# Minibinder design against Stringent starvation protein B

Target, Stringent starvation protein B: MLYDLLQDEEFSVILKNHATDIIEYLFEKNQEFGILVDLNAVTFEPMLPEEIYKNLPEFTLFLLMNYTYESAHLEDGQLSFEAGFGPQNFGSKVTVPIEAIVQIIVDETPIFVNLTASIAKKPKPKSSMEALLSNPENRRFLKKED

Starting binder: MKEFKKEDFKGESAKVLYMKNGQYQMVEVNSFEEMLATMRRLEREGATIRSVVVYRNGKREIYPVNTERLYASLQ

Predicted starting complex, target first:
């Protein structure tokens, strides 16, 4: 069944490896591209101001063009790049796990799709203790959830 | 990623990636000497050097730059 396939760890690894090969090829050819990513998987350093972050869609399109394209690199299963956000062009380094890339887009056309990245692959923490240990913002609230 | 050093400039050209006046910008350089002169000029103009992208045999390699350590390594 499709749902079981999309939950299969081996299938997810195949798609992650394929995405990595495609991105490496696009860099080799000096070809600009876009990625559609689940925002919950994205890391910003520095963190975006809340007023900017709140306006980003759940599945955010990042266009790797010009400076942002040239700043991009793959390392340790992650794609990183530098981009400006919002009306004041707030600069941030963006890091995306390859397995979280839903689409790779060239000239407005998806050339790669990973549906395992688009389903709820980021489960909520199973307990309040795990959430607090993994996320400092949860320190003010402790309870067990199952 | 390791920081950029002189020996990493193995190609014929590079791009210097920098932040100036709140804008990410880049400039192409065609020798290591031009790269150094460009970095120093950009810093005098208030820019922060971010990275260097080097092209060698059609492959691009990107390195973060610490200009103080880079300049010190050349003395």

All structures and effects on binding are computed, not measured, and may be mistaken.

## 1. L17T/Q25L

Binder L17, on strand 1, rests against target Y67, E70 and S71, while Q25 on strand 2 only grazes Y67. The mutant is predicted to weaken binding sharply, so the starting design remains the reference. No reliable binding position emerges. Threonine, shorter and more polar than leucine, may cover this helical patch poorly, though Q25L could contribute.

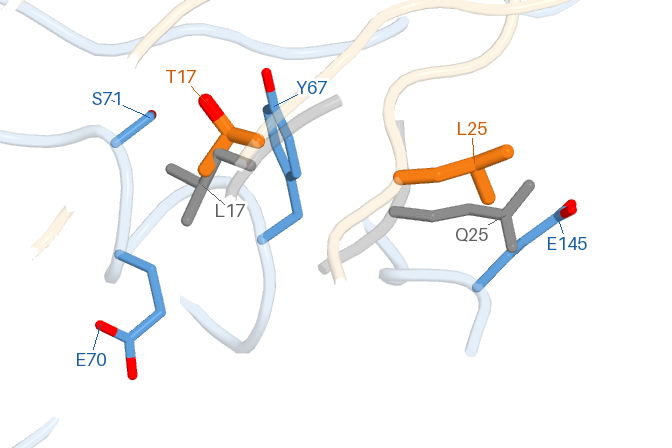
L17T/Q25L near target Y67, E70 and S71, with old side chains gray, new ones orange and target residues blue. The close-ups each come from a single predicted structure, whose polar contacts are dashed; only those that persist from model to model count as bonds in the text.

## 2. K15R/Q23E

Binder K15 lies against target E70 and forms a salt bridge with it; Q23 hydrogen-bonds to target N89. Predicted affinity decreases, and the reference stands. R15 keeps the salt bridge but not the packing, and E23 hardly reaches N89. Either loss could explain the drop.

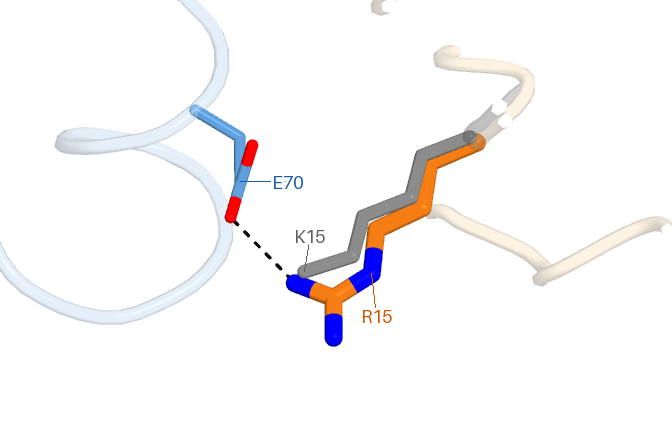
K15R beside target E70.

## 3. V53S/R60A

Binder V53, on strand 3, sits against target E70. R60, on strand 4, leans on target F27 and hydrogen-bonds to the backbone of E70 and A72. This mutant comes out far behind in the prediction and is dropped. Its placement is uncertain, perhaps because serine offers less nonpolar surface and alanine cannot supply arginine's hydrogen bonds.

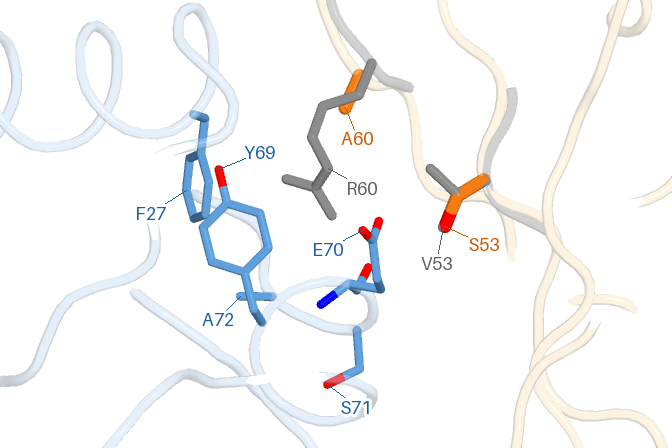
V53S/R60A overlaid on the reference pose, near target F27, E70 and A72.

## 4. R50E/I62V

Binder R50 forms a salt bridge with target E82, and I62 nestles against target S71 and H73. The mutant is expected to be a much weaker binder, leaving the reference unchanged. The model cannot place it with confidence. Charge reversal probably turns attraction to E82 into repulsion, and the smaller valine may also loosen the fit.

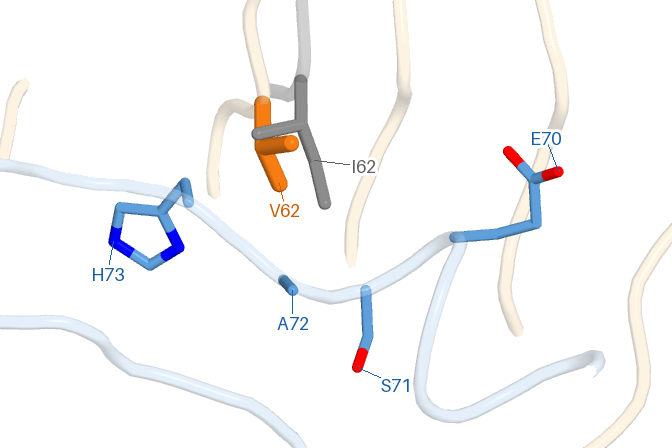
I62V near target S71 and H73.

## 5. Y55R/I62R

Binder Y55 hydrogen-bonds to target E70, while I62 makes its nonpolar contact with target S71 and H73. The pair is predicted to strengthen binding, and this mutant becomes the reference. R55 lies against target N30 and hydrogen-bonds to it and to the F27 backbone. R62 preserves the packing and adds hydrogen bonds to H73 and the S71 backbone, although binder M1 loses its backbone bond to target E75. Arginine's long stem and polar tip seem to suit both sites, but their contributions cannot be separated.

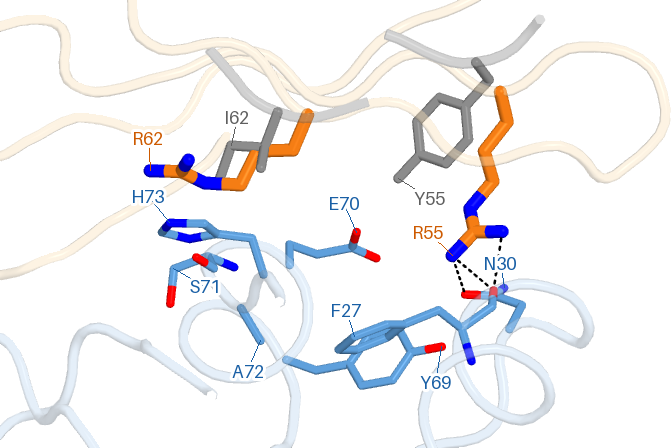
Y55R/I62R with target F27, N30, E70, S71 and H73.

## 6. L17P/R60Q

Binder L17 covers target Y67, E70 and S71. R60 contacts target F27 and bonds to the backbone of Y69, E70 and A72. Predicted affinity decreases steeply, and neither swap is kept. No dependable complex is found. Proline lacks a backbone NH and may disrupt strand 1, while glutamine has less reach than arginine and no charge.

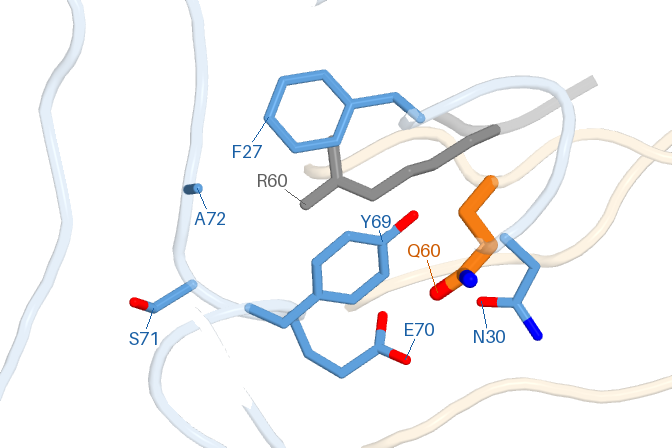
L17P/R60Q overlaid on the reference pose, showing position 60 near target F27, Y69, E70 and A72.

## 7. M26R/R62D

Binder M26, on strand 2, fits against target N66, Y67 and E70, and R62 both touches and hydrogen-bonds to target S71 and H73. The prediction puts this mutant far behind, so the reference holds. Its docking is unresolved. R26 may introduce a charge where nonpolar packing works better, and D62 brings a short acid toward an already acidic surface.

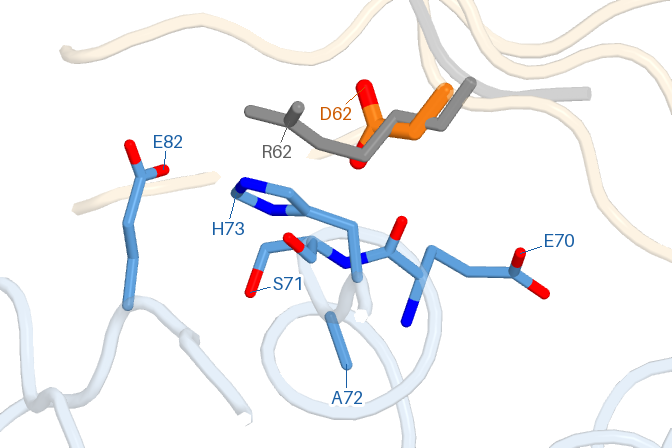
M26R/R62D overlaid on the reference pose, showing position 62 near target E70, S71, H73 and E82.

## 8. L17K/Y24E

Binder L17 meets target Y67, E70 and S71, while the Y24 ring on strand 2 spans target Y67, E82, A83 and G91. These swaps are predicted to weaken binding greatly and are discarded. The mutant has no convincing bound arrangement. Both swaps put charges at packing positions, and E24 would probably be repelled by target E82.

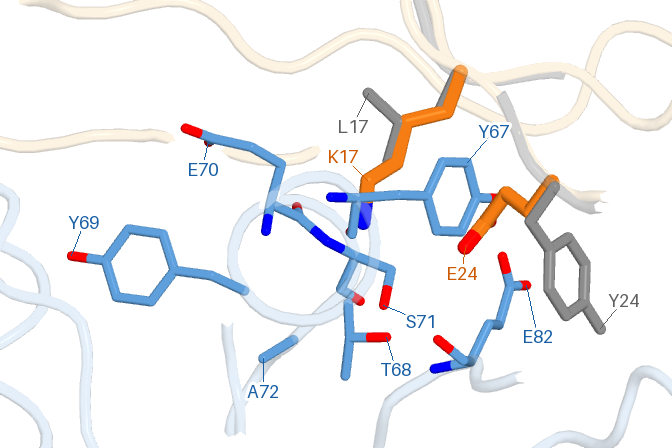
L17K/Y24E overlaid on the reference pose, near target Y67, E70, S71 and E82.

## 9. Y24F/R60A

Binder Y24 lies across target Y67, E82, A83 and G91; R60 engages target F27 and the backbone of Y69, E70 and A72. The mutant is expected to be a weaker binder, and the reference stays. F24 retains the ring's contacts and adds target S92, whereas A60 makes no lasting contact, making it the likelier cause. Other contacts shift too: binder R55 trades its F27 bond and N30 packing for a salt bridge with E70, and Q23 loses its bond to target N89.

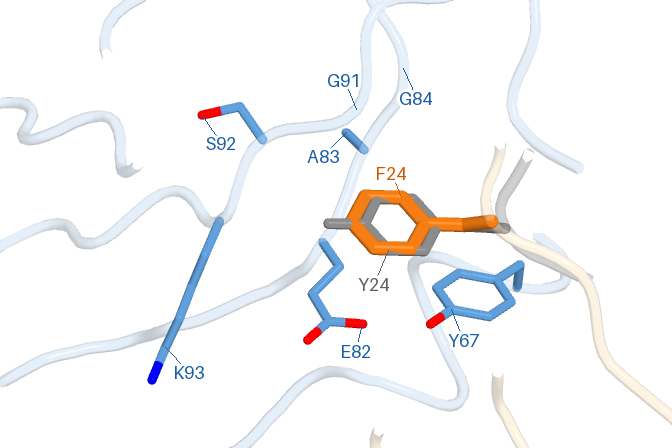
Y24F among target Y67, E82, A83, G91 and S92.

## 10. Y24F/R62Y

Binder Y24 occupies the patch between target Y67 and G91, and R62 hydrogen-bonds to target H73 and the S71 backbone. Predicted affinity falls a long way, so the mutant is set aside. No trustworthy orientation appears. Since F24 keeps its contacts in mutant 9, suspicion falls on Y62, whose rigid ring may be unable to follow arginine's path.

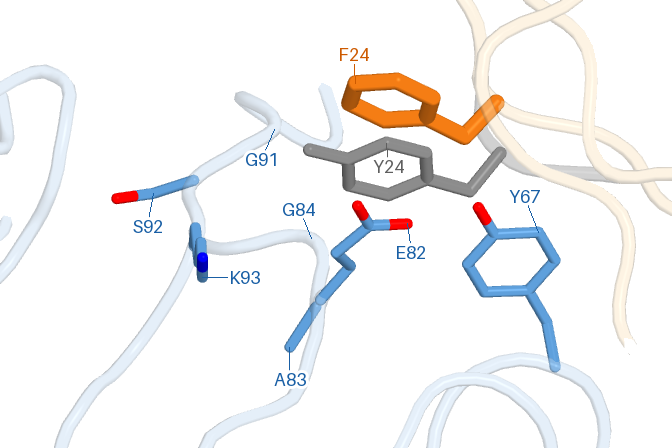
Y24F/R62Y overlaid on the reference pose, showing position 24 near target Y67, E82, A83 and G91.

## 11. Q25N/R50Y

Binder Q25 brushes target Y67, and R50 pairs with target E82. This mutant comes out far behind in the prediction and does not replace the reference. N25 remains peripheral, and Y50 only skims Y67 and E82. Losing the salt bridge is the most plausible explanation, and binder M1 regaining its backbone bond to target E75 does not make up for it.

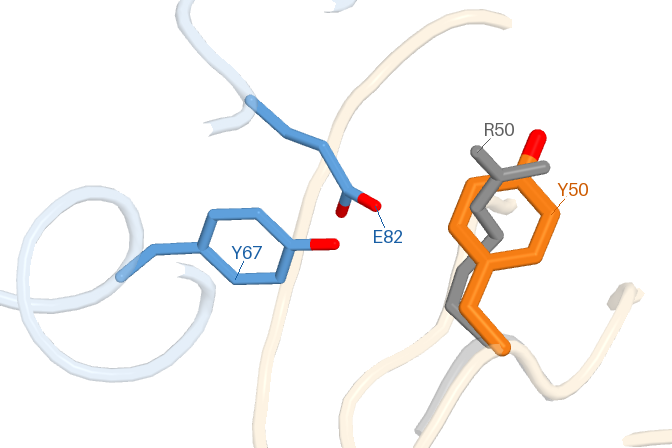
R50Y near target Y67 and E82.

## 12. Y24I/R62Q

Binder Y24 contacts target Y67, E82, A83 and G91, while R62 holds target S71 and H73. A much weaker binder is expected, and the reference is retained. I24 reaches only Y67, and binder Q23 loses its bond to target N89. Q62 still bonds to H73 and to the backbone from E70 to A72. That points to the missing flat ring at position 24, although losing the charge at 62 may also matter.

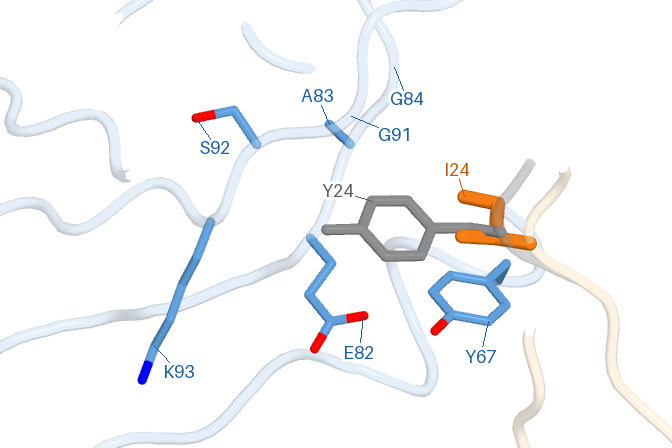
Y24I near target Y67, E82, A83 and G91.

## 13. R50H/G58V

Binder R50 supplies the salt bridge to target E82, and G58, in a loop, has only glancing contact with target E28. The swaps are predicted to weaken binding severely and go no further. The model settles on no credible complex. Histidine is shorter and mostly neutral, so it is a poor partner for E82, and valine may strain a turn that relies on glycine's flexibility.

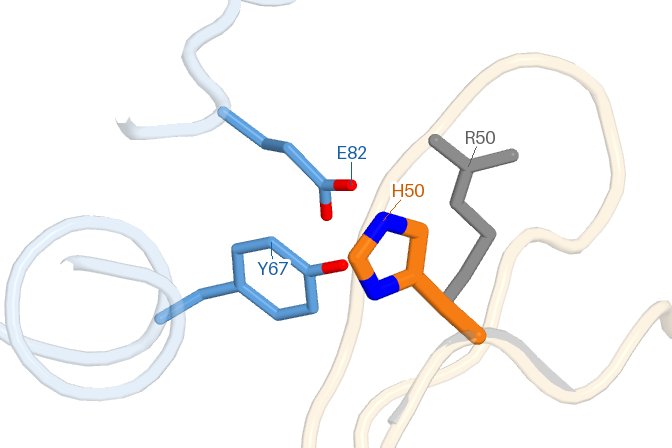
R50H/G58V overlaid on the reference pose, showing position 50 near target Y67 and E82.

## 14. Q23N/Y24F

Binder Q23 touches and hydrogen-bonds to target N89, and neighboring Y24 covers target Y67, E82, A83 and G91. Predicted affinity increases, making this mutant the reference. N23 bonds to the backbone of target Q88 and N89, and F24 extends the ring's contacts to S92. Binder M19 now meets target G91, and binder G22 forms a backbone-to-backbone hydrogen bond with it. R55 exchanges its F27 bond for a salt bridge with target E70.

The shorter amide and the missing hydroxyl may let this edge of the binder sit closer. Y24F also appears in mutants 9 and 10, which come out behind, so the credit belongs to the pair.

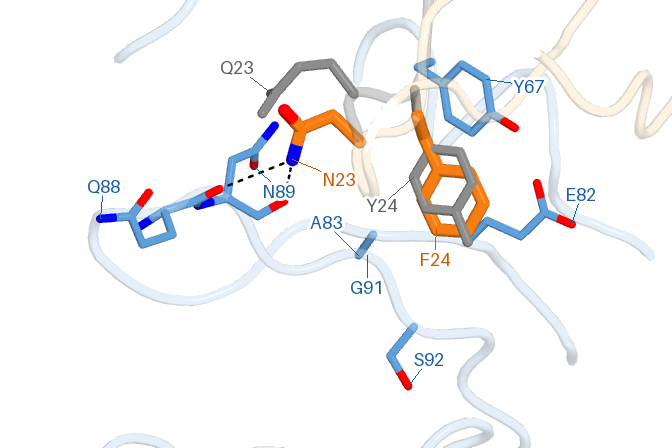
Q23N/Y24F with target Y67, E82, Q88, N89, G91 and S92.

## 15. L17V/R60G

Binder L17 presses against target Y67, E70 and S71. R60 now has a salt bridge with target E70 alongside its F27 contact and backbone bonds. The mutant lands far behind in the prediction, and the reference is unchanged. Where it would bind is unclear. Valine may be too short for leucine's patch, and glycine removes all of R60's side-chain interactions.

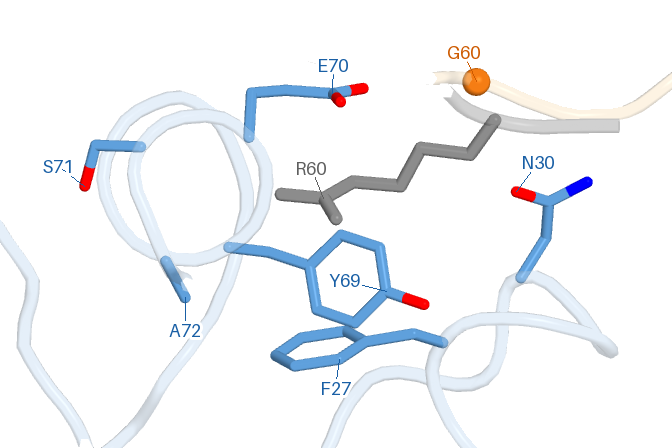
L17V/R60G overlaid on the reference pose, showing position 60 near target F27, Y69, E70 and A72.

## 16. V53P/R55M

Binder V53 abuts target E70, while R55 forms a salt bridge with E70 and a hydrogen bond with target N30. The mutant is expected to bind far more weakly and is not adopted. P53 scarcely meets E70, and M55 merely grazes target E28. Binder G22 and N23 lose their bonds to the target backbone, though R62 gains a salt bridge with target E82. Proline may distort strand 3, and methionine cannot replace arginine's polar contacts.

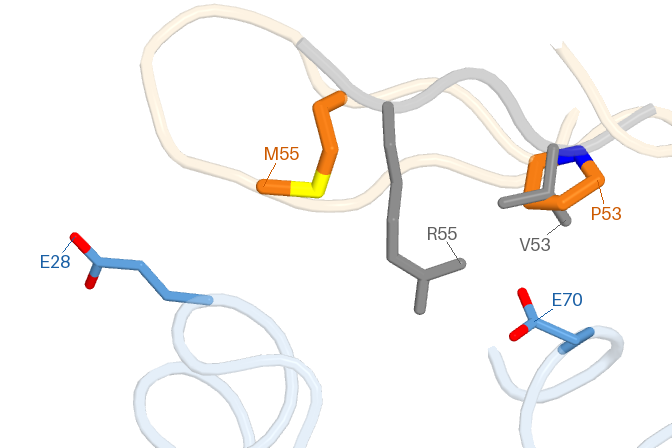
V53P/R55M near target E28 and E70, with the old binder overlaid on the new pose.

## 17. M1K/M26F

Binder M1 lies against target H73 and E75, and M26 against target N66, Y67 and E70. Predicted affinity decreases, so the reference stands. K1 ends up near target K93, where like charges probably repel. F26 keeps methionine's partners, but binder M19 and G22 lose their contacts with target G91, and N23 its bond to Q88. The larger ring may shift the binder, so either swap could be responsible.

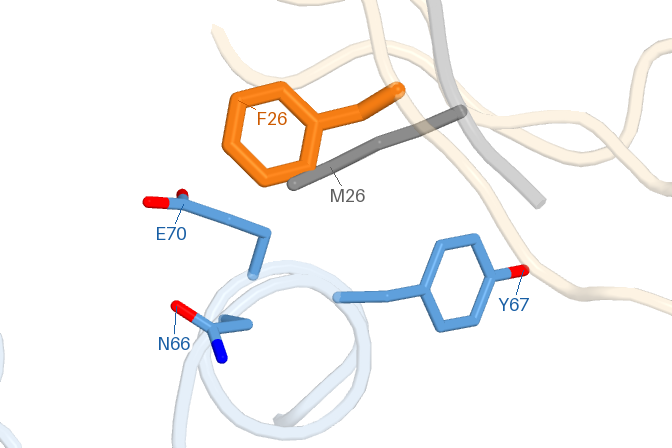
M26F against target N66, Y67 and E70.

## The best design and what the target wants

Mutant 14 is the best overall, carrying Q23N/Y24F/Y55R/I62R. It is expected to be a much stronger binder than the start, and its interface is modelled with confidence.

Final binder: MKEFKKEDFKGESAKVLYMKNGNFQMVEVNSFEEMLATMRRLEREGATIRSVVVRRNGKRERYPVNTERLYASLQ

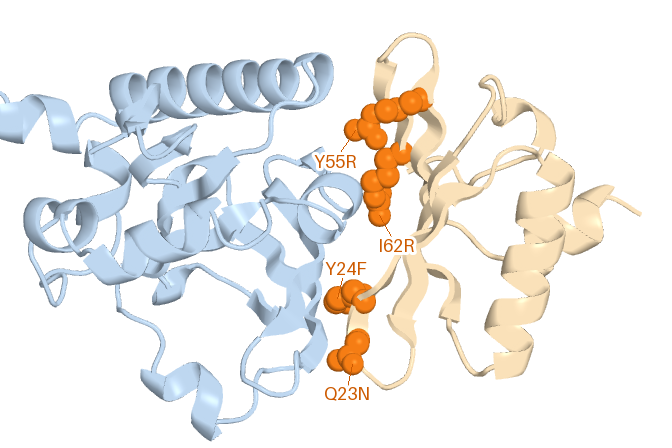
The final complex, with the target pale blue, the binder pale orange and side chains changed from the start as orange spheres.

The predictions favor a binder sheet with a nonpolar center over target Y67 and E70, formed by L17, M26 and V53. Position 24 appears to need a flat aromatic ring spanning target Y67, E82, A83 and G91. Phenylalanine does best there when paired with N23, whose short amide reaches the target's Q88–N89 backbone.

Around that center, they favor long, positively charged side chains. Binder R50 pairs with target E82, and K15, R55 and R60 pair with target E70. R55 also bonds to target N30, while R60 and R62 bond to the target backbone from Y69 to A72 and rest against F27 and H73, respectively.

Every mutant has two swaps, so lessons about single positions remain inferences. The predictions argue against shrinking or charging the nonpolar center, placing proline in the strands, replacing the arginines with neutral or acidic residues, and putting a positive charge at binder position 1, near target K93.